The target is the molybdopterin synthase sulfur carrier subunit of a Thermoproteota archaeon: MMKVKVKFFSVLRDAAGVKEALVELRDGAKVSELLEELYFRWPKLRDERDVIVLVNGKPSSSLELKEGDEVALIPPVSGG

The starting binder is an antibody Fv: VH: QVQLVQSGAEVKKPGASVKVSCKASGYTFTDYDISWVRQAPGQGLEWMGVIFTPDDTRYAQKLQGRVTMTTDTSTSTAYMELRSLRSDDTAVYYCARLKSGDSNVWGQGTTVTVSS VL: DIQMTQSPSSLSASVGDRVTITCRASEDIEDFVSWYQQKPGKAPKLLIYAADSLQTGVPSRFSGSGSGTDFTLTISSLQPEDFATYYCQQRTNGVTFGQGTKLEIK

Predicted starting complex, target first:
Amino acid sequence: MMKVKVKFFSVLRDAAGVKEALVELRDGAKVSELLEELYFRWPKLRDERDVIVLVNGKPSSSLELKEGDEVALIPPVSGG
Amino acid sequence: QVQLVQSGAEVKKPGASVKVSCKASGYTFTDYDISWVRQAPGQGLEWMGVIFTPDDTRYAQKLQGRVTMTTDTSTSTAYMELRSLRSDDTAVYYCARLKSGDSNVWGQGTTVTVSS
Amino acid sequence: DIQMTQSPSSLSASVGDRVTITCRASEDIEDFVSWYQQKPGKAPKLLIYAADSLQTGVPSRFSGSGSGTDFTLTISSLQPEDFATYYCQQRTNGVTFGQGTKLEIK
């Protein structure tokens, strides 16, 4: 098991009710597994479509996470 | 080794309450949520709710008002209490870590029989 | 609530057969699906998570596929120990299990 730090931005902070969280995952877990845990914990996060996920400041698609990674969840830019 | 060990079988009358315990070992108890899942004889699995330690709970709507889930972190034990029992509450009750991946762990089950 | 509908409800098959069980979600749940095997008197055992990821220690004859709303569990060549009941599960908003598929020997 490993821990990652998740930071929520903008409306996602309201949806989670916290600014950040530590999340326990299996070793080698992918971003999709993290999202499932977050949605289970805070279902309102799924009210935002197309959430942007950055791992250590870089866009992520299917990278494996590692102990101590910092994951940012950012709502998509609305209209401009 | 990660284990969830549950209390023994119970026989109850309609209108009574039951409290099932689930003792965890082999991991840091406060790092994981615990779900409760039941299965009536010959039926499928029904999720009852989850507790995020120490006391943040979410219950299945069908059971709202009749179920209470608690933890005792000093003994690494989760509890599920179901009140106002009916005959259709007869089931095997499981505690489980439903985490994605290889951290998925289930207790052995506790049979609760509700009969007059 | 997200409904999970399994098909078929029961299935008879022979050792060596290829078996396919499907699960349909009432809304898009991406790849957030797990599959469980349960034998009588035992707790469920996780087989597949994230739609297509094989749990450690599960034989490679088990595979999962799908995304969105339609998901499939496949057993490529049935073994005697595979006769059990199978459940799909979502965990994106509460937890919902499919009603189960009982796999019996023919």

The site centres on a helical stretch offering acidic Glu33, Glu36 and Glu37, aromatic Tyr39 and Phe40, and basic Arg41 and Arg46, with Lys3, Leu22 and Glu24 on strands nearby. Binder residues carry HC or LC for heavy or light chain, each numbered sequentially; all others are the target's. Every structure and every shift in binding here comes from computation, with no measurement to confirm it.

Does the LC Gly94→Thr variant gain or lose affinity? It is predicted to gain, and becomes the best design so far. Both residues only graze Phe40, so local contacts do not explain the gain. Elsewhere, Ser32 trades packing with LC Phe32 for a hydrogen bond from LC Asp31.

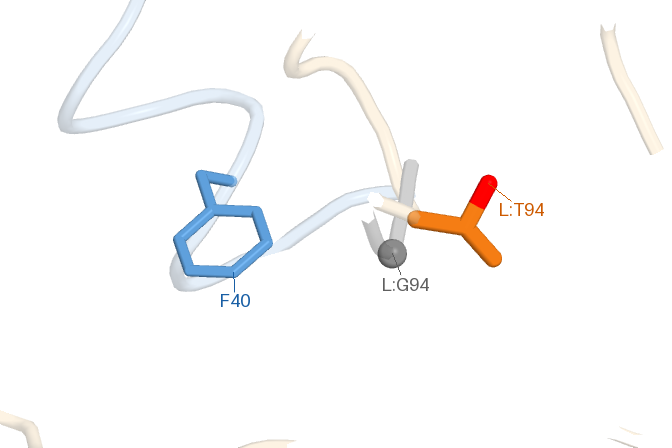
LC Gly94→Thr beside Phe40, with the old residue gray, the new one orange and the target blue. Only one of the repeated predictions is pictured each time, with dashes for its possible hydrogen bonds; some don't hold up in repeat predictions, and the text doesn't count them.

Is HC Asp56→Glu + HC Ser100→Asn + LC Arg91→Phe worth synthesizing for tighter binding? No, it is expected to bind far worse. HC Glu56 keeps the salt bridge to Arg41, while HC 100 moves its hydrogen bond from Glu33 to Glu36. LC Phe91 still lies against Glu36 and Phe40, but the salt bridges to Glu36 and Glu37 vanish, a likely cost, and the pose shifts.

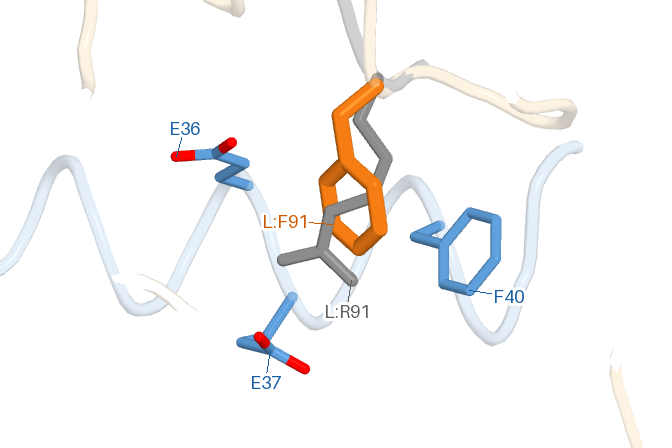
LC Arg91→Phe with Glu36, Glu37 and Phe40.

Frankly, is HC Asp31→Gln + HC Asp33→Tyr + LC Tyr49→Gln + LC Arg91→His bad news? Yes, predicted binding suffers greatly. HC Tyr33 engages Glu37 and Phe40, but HC 31 loses its salt bridge to Lys3, LC 49 lets go of Arg26, and LC His91 offers a hydrogen bond to Glu36 where arginine bridged both Glu36 and Glu37.

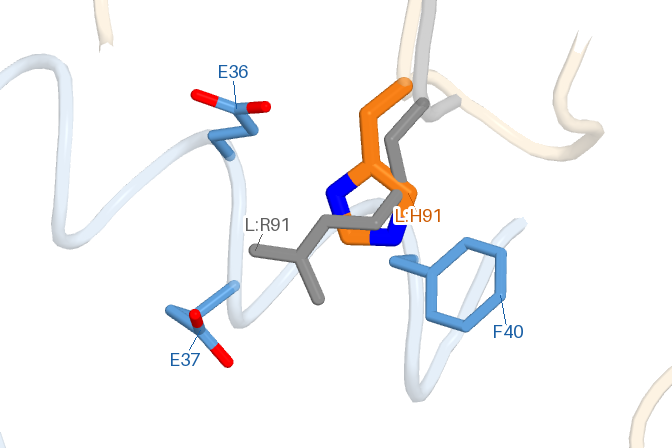
LC Arg91→His with Glu36, Glu37 and Phe40.

Does affinity rise or fall with HC Asp33→Trp + LC Ala50→Asp + LC Thr92→Asp? It is predicted to fall steeply. No reliable pose emerges, so we can only guess that tryptophan crowds the interface or that LC Asp50 repels Glu33.

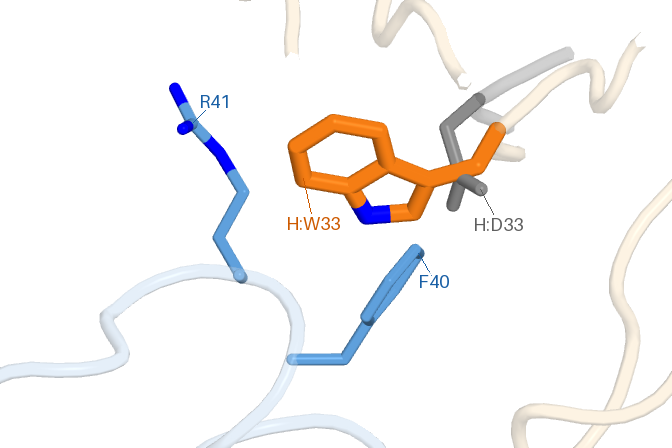
HC Asp33→Trp, overlaid on the earlier pose, with Phe40 and Arg41.

Is HC Asp31→Ile + HC Tyr32→Leu + LC Glu30→Asp worth making? Likely yes: predicted binding improves, and all three are carried forward. LC Asp30 pairs with Arg49 as well as Arg46. HC 31 gives up its Lys3 salt bridge and HC 32 its hold on Met1 and Glu24, but a negative charge beside Glu24 disappears, and HC Arg97 now pairs with that glutamate. Better charge matching may be the reason.

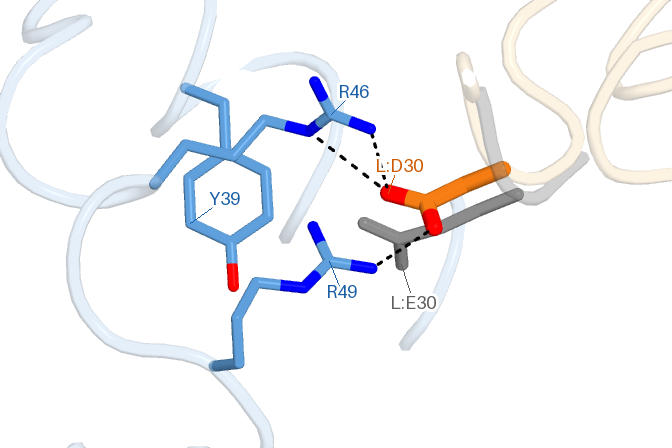
LC Glu30→Asp with Tyr39, Arg46 and Arg49.

Is HC Phe52→Leu + HC Arg97→Leu + LC Tyr49→Ile bad news for binding? Yes, modelled binding suffers. HC Leu52 still rests on Phe40 and Arg41, but HC 97 loses its salt bridge to Glu24 and LC 49 its hydrogen bond to Arg26. Aliphatic side chains can supply neither.

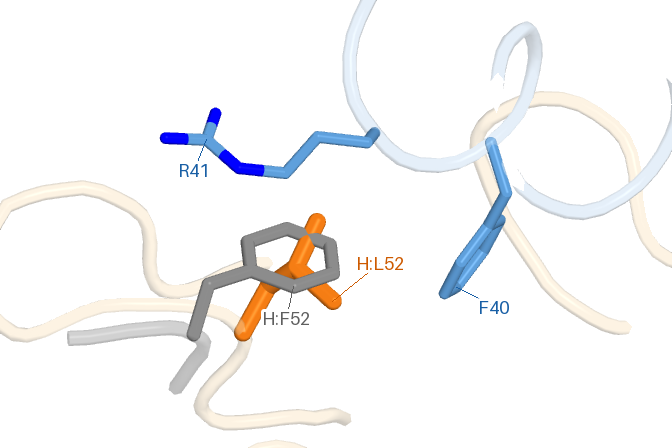
HC Phe52→Leu with Phe40 and Arg41.

Does HC Ile31→Val + HC Lys99→Gly + LC Asp31→Tyr + LC Asn93→Ala gain or lose affinity? It gains predicted affinity and becomes the best design so far. HC Val31 settles against Leu22 and Glu24, and HC Thr28 now hydrogen-bonds to Lys3 and Glu24. LC Tyr31 turns a glancing touch on Ser32 into packing and a bond to its backbone, while LC Ala93 stays on Pro43. Together these apparently outweigh losing the salt bridge from HC Lys99 to Glu37.

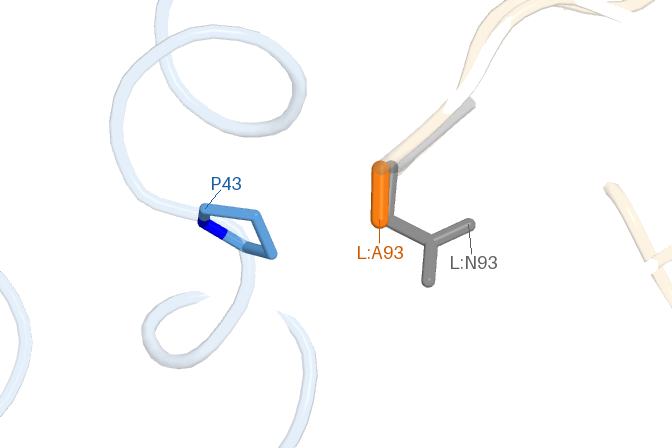
LC Asn93→Ala beside Pro43.

Would LC Asp30→Ile + LC Tyr31→Ile + LC Thr94→Pro repay synthesis? No, it is expected to bind much worse. None of the new residues holds the target steadily, so the Arg46 salt bridge and the Ser32 contacts go, as do the hydrogen bonds of HC Thr28.

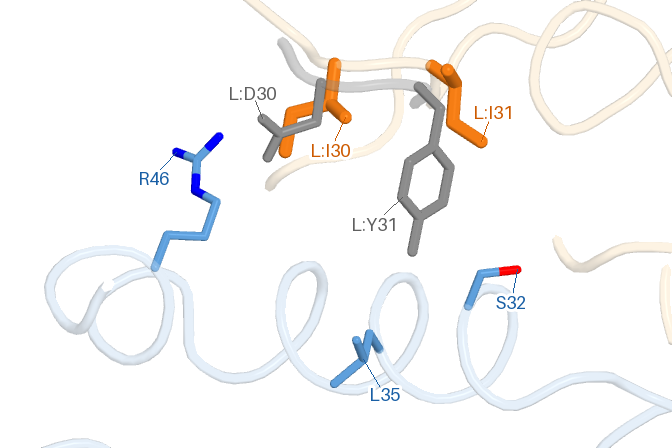
LC Asp30→Ile and LC Tyr31→Ile with Ser32, Leu35 and Arg46.

Does HC Asp33→Ser + LC Asp30→Tyr + LC Val95→Ser spell trouble? Yes, predicted binding drops. Removing the acid near Glu37 ought to ease repulsion, but LC Tyr30 merely leans on Arg46 where aspartate paired with it, and small, polar LC Ser95 no longer covers Phe40.

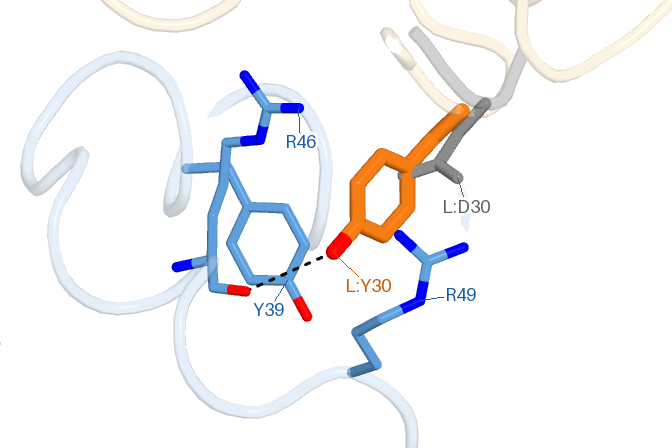
LC Asp30→Tyr with Tyr39, Arg46 and Arg49.

Which way does affinity go with HC Tyr27→Leu + HC Gly101→Ser + LC Phe32→Tyr? Sharply down, by prediction. HC Ser101 gains packing against Arg26, but HC 27 leaves Met1 and neighbouring HC Thr28 loses its hydrogen bonds. LC Tyr32 keeps Glu36 and Tyr39 while losing Arg46.

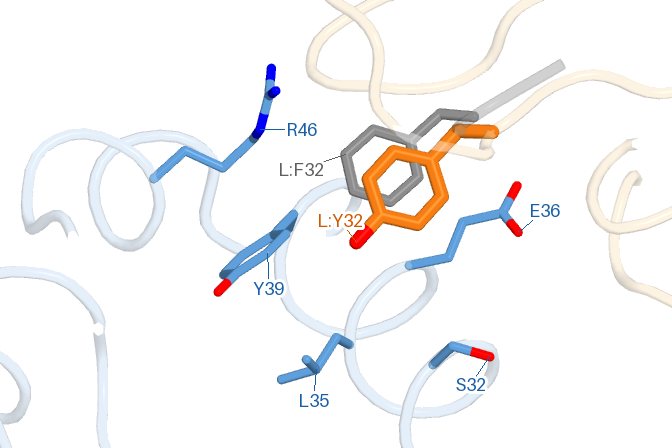
LC Phe32→Tyr with Glu36, Tyr39 and Arg46.

Is LC Thr92→Trp worth synthesizing? No, it is predicted to bind far worse. Threonine only brushes Tyr39, Phe40 and Arg46, whereas tryptophan packs against Arg46 and adds a backbone hydrogen bond. Yet HC Tyr27 loses Met1 and HC Thr28 loses Glu24, suggesting that bulk at one edge unsettles the other.

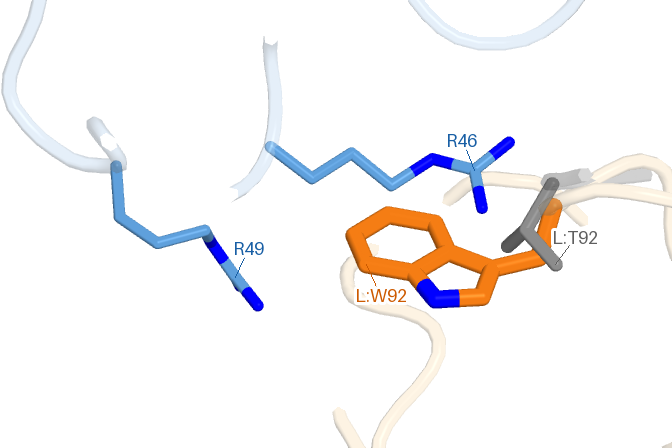
LC Thr92→Trp with Arg46 and Arg49.

Honestly, is HC Val31→Asp + HC Asp33→Tyr + LC Tyr31→Asp + LC Ala93→Asn bad news? Yes, computed binding suffers. HC Tyr33 again reaches Glu37 and Phe40, and the restored LC residues still meet Ser32 and Pro43. But HC Asp31 abandons Leu22 and Glu24, perhaps repelled by the latter, and HC Thr28 loses Lys3.

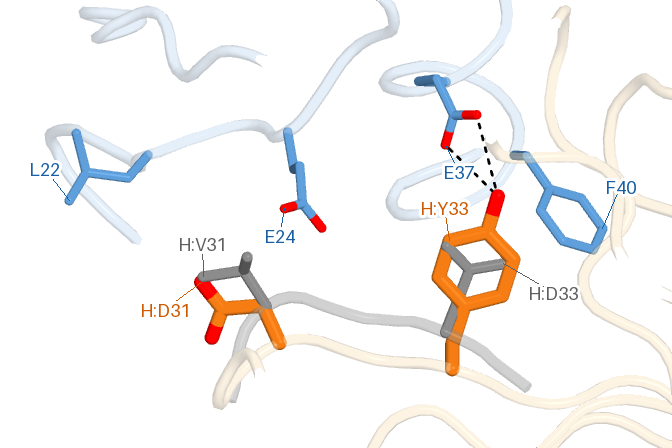
HC Val31→Asp and HC Asp33→Tyr with Leu22, Glu24, Glu37 and Phe40.

Does HC Thr53→Tyr + HC Ser100→Tyr + LC Tyr49→Lys + LC Arg91→Phe gain or lose affinity? The predicted loss is large. HC 53 still only skims Arg41, and HC Tyr100 spreads across Glu33 and Glu36, but LC 49 loses Arg26 and LC 91 its salt bridges. Each step replacing LC Arg91 fares badly, though none isolates it.

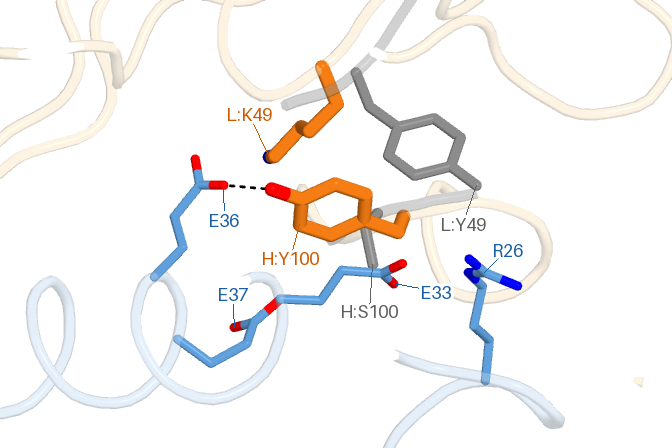
HC Ser100→Tyr and LC Tyr49→Lys with Arg26, Glu33, Glu36 and Glu37.

Should we make HC Ser35→Val + HC Ser100→Pro + LC Asp28→Ile for tighter binding? No, it is expected to bind worse. HC Val35 gains packing against Phe40, and LC 28 keeps its backbone bond to Arg46. HC Pro100 touches Arg26 but, lacking a hydroxyl, gives up the hydrogen bond to Glu33.

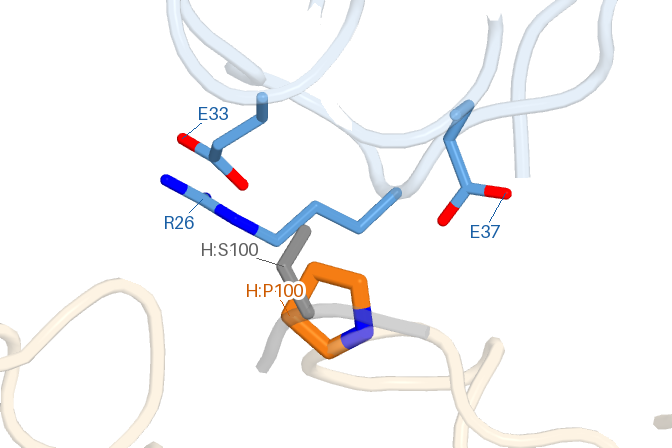
HC Ser100→Pro with Arg26, Glu33 and Glu37.

Is HC Gly99→Leu + LC Asp28→Tyr + LC Phe32→Leu bad for binding? Yes, predicted binding suffers heavily. HC Leu99 presses a nonpolar group against charged Glu37, LC 28 loses its bond to Arg46, and LC Leu32 reaches only Glu36 where the ring also spans Tyr39 and Arg46.

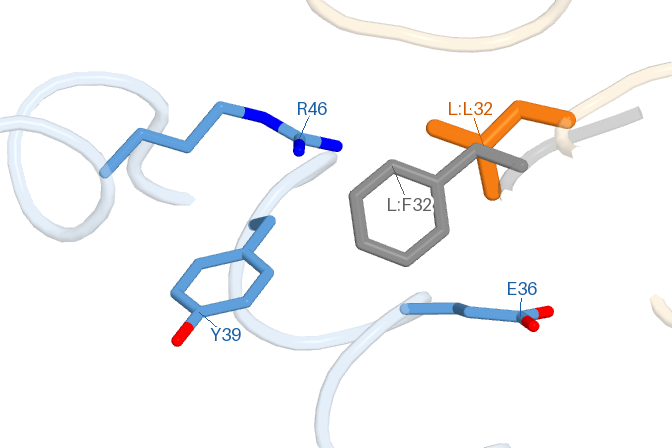
LC Phe32→Leu with Glu36, Tyr39 and Arg46.

Does affinity rise or fall with HC Asp56→Leu + HC Ser100→Gly + LC Phe32→Tyr? Computed affinity falls a long way. The step removes side chains that bond to Arg41 and Glu33, but without a dependable pose the cause stays uncertain.

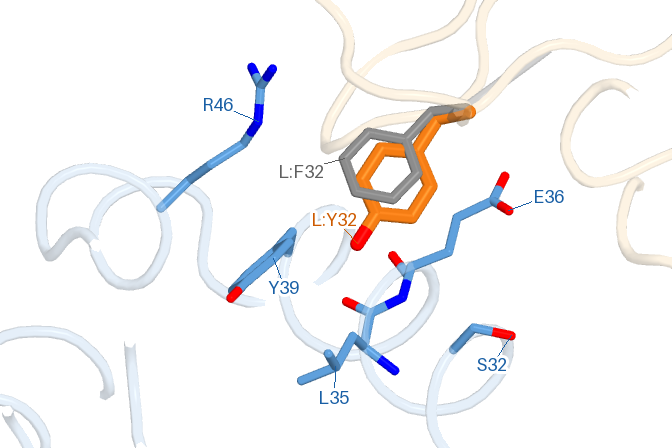
LC Phe32→Tyr, overlaid on the earlier pose, with Glu36, Tyr39 and Arg46.

Is HC Gly101→Tyr worth making? No, it is predicted to bind worse. The ring lies against Arg26, which glycine hardly reaches, but HC Tyr27 loses Met1 and HC Thr28 loses bonds to Lys3 and Glu24. The added bulk may displace that loop.

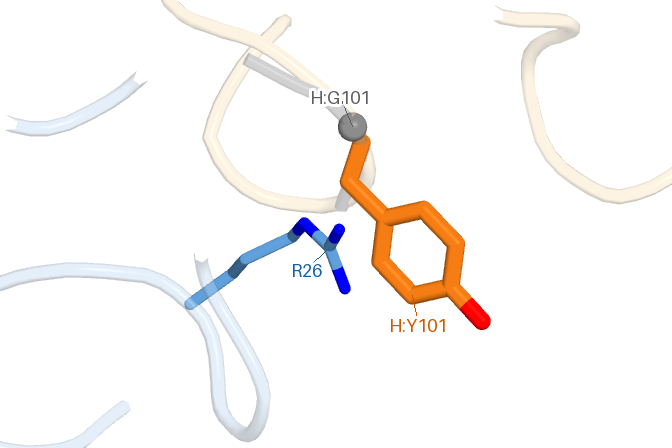
HC Gly101→Tyr beside Arg26.

Plainly, is LC Thr92→Pro bad news? Yes, modelled binding suffers. Proline packs more closely against Arg46, while HC Thr28 loses its backbone bond to Glu24. As with tryptophan, a local gain seems to cost contact elsewhere.

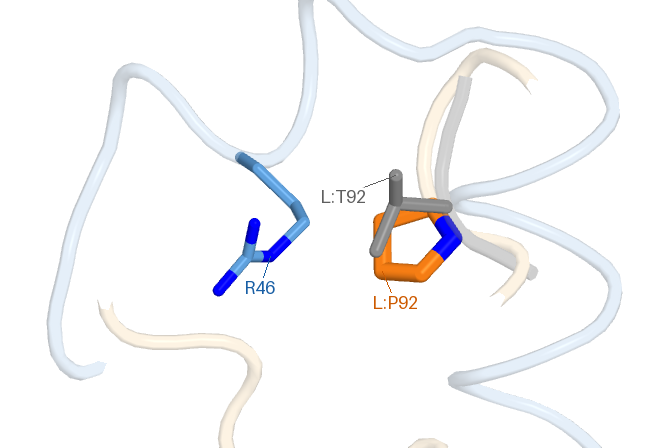
LC Thr92→Pro beside Arg46.

The best design overall carries HC Asp31→Val + HC Tyr32→Leu + HC Lys99→Gly + LC Glu30→Asp + LC Asp31→Tyr + LC Asn93→Ala + LC Gly94→Thr. It has a confidently modelled interface and is predicted to bind far better than the start: VH: QVQLVQSGAEVKKPGASVKVSCKASGYTFTVLDISWVRQAPGQGLEWMGVIFTPDDTRYAQKLQGRVTMTTDTSTSTAYMELRSLRSDDTAVYYCARLGSGDSNVWGQGTTVTVSS VL: DIQMTQSPSSLSASVGDRVTITCRASEDIDYFVSWYQQKPGKAPKLLIYAADSLQTGVPSRFSGSGSGTDFTLTISSLQPEDFATYYCQQRTATVTFGQGTKLEIK

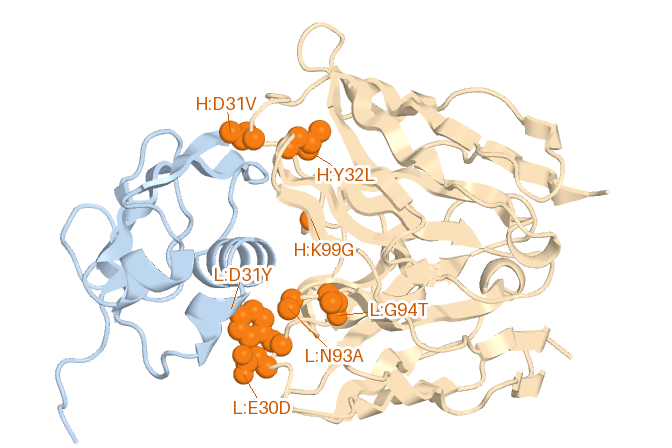
The final complex, with the target pale blue, the binder pale orange and side chains that differ from the start as orange spheres.

So what does this target want? The predictions favor matched charges: LC Arg91 against Glu36 and Glu37, HC Arg97 against Glu37, HC Asp56 against Arg41 and LC Asp30 against Arg46. They favor nonpolar cover for Phe40 from HC Val50, HC Phe52 and LC Val95, with LC Phe32 on Tyr39 and HC Val31 on Leu22. Hydroxyl-bearing residues complete the set: HC Thr28 at Lys3 and Glu24, HC Ser100 at Glu33, LC Tyr31 at Ser32 and LC Tyr49 at Arg26.

Most of this is inferred from contacts and grouped substitutions; only the preferences for LC Thr94, LC Thr92 and HC Gly101 are tested alone. The predictions argue against stripping the charge from LC 91 or LC 30, and against large rings at LC 92 or HC 101, where extra local contact comes with a looser hold on the target's strands.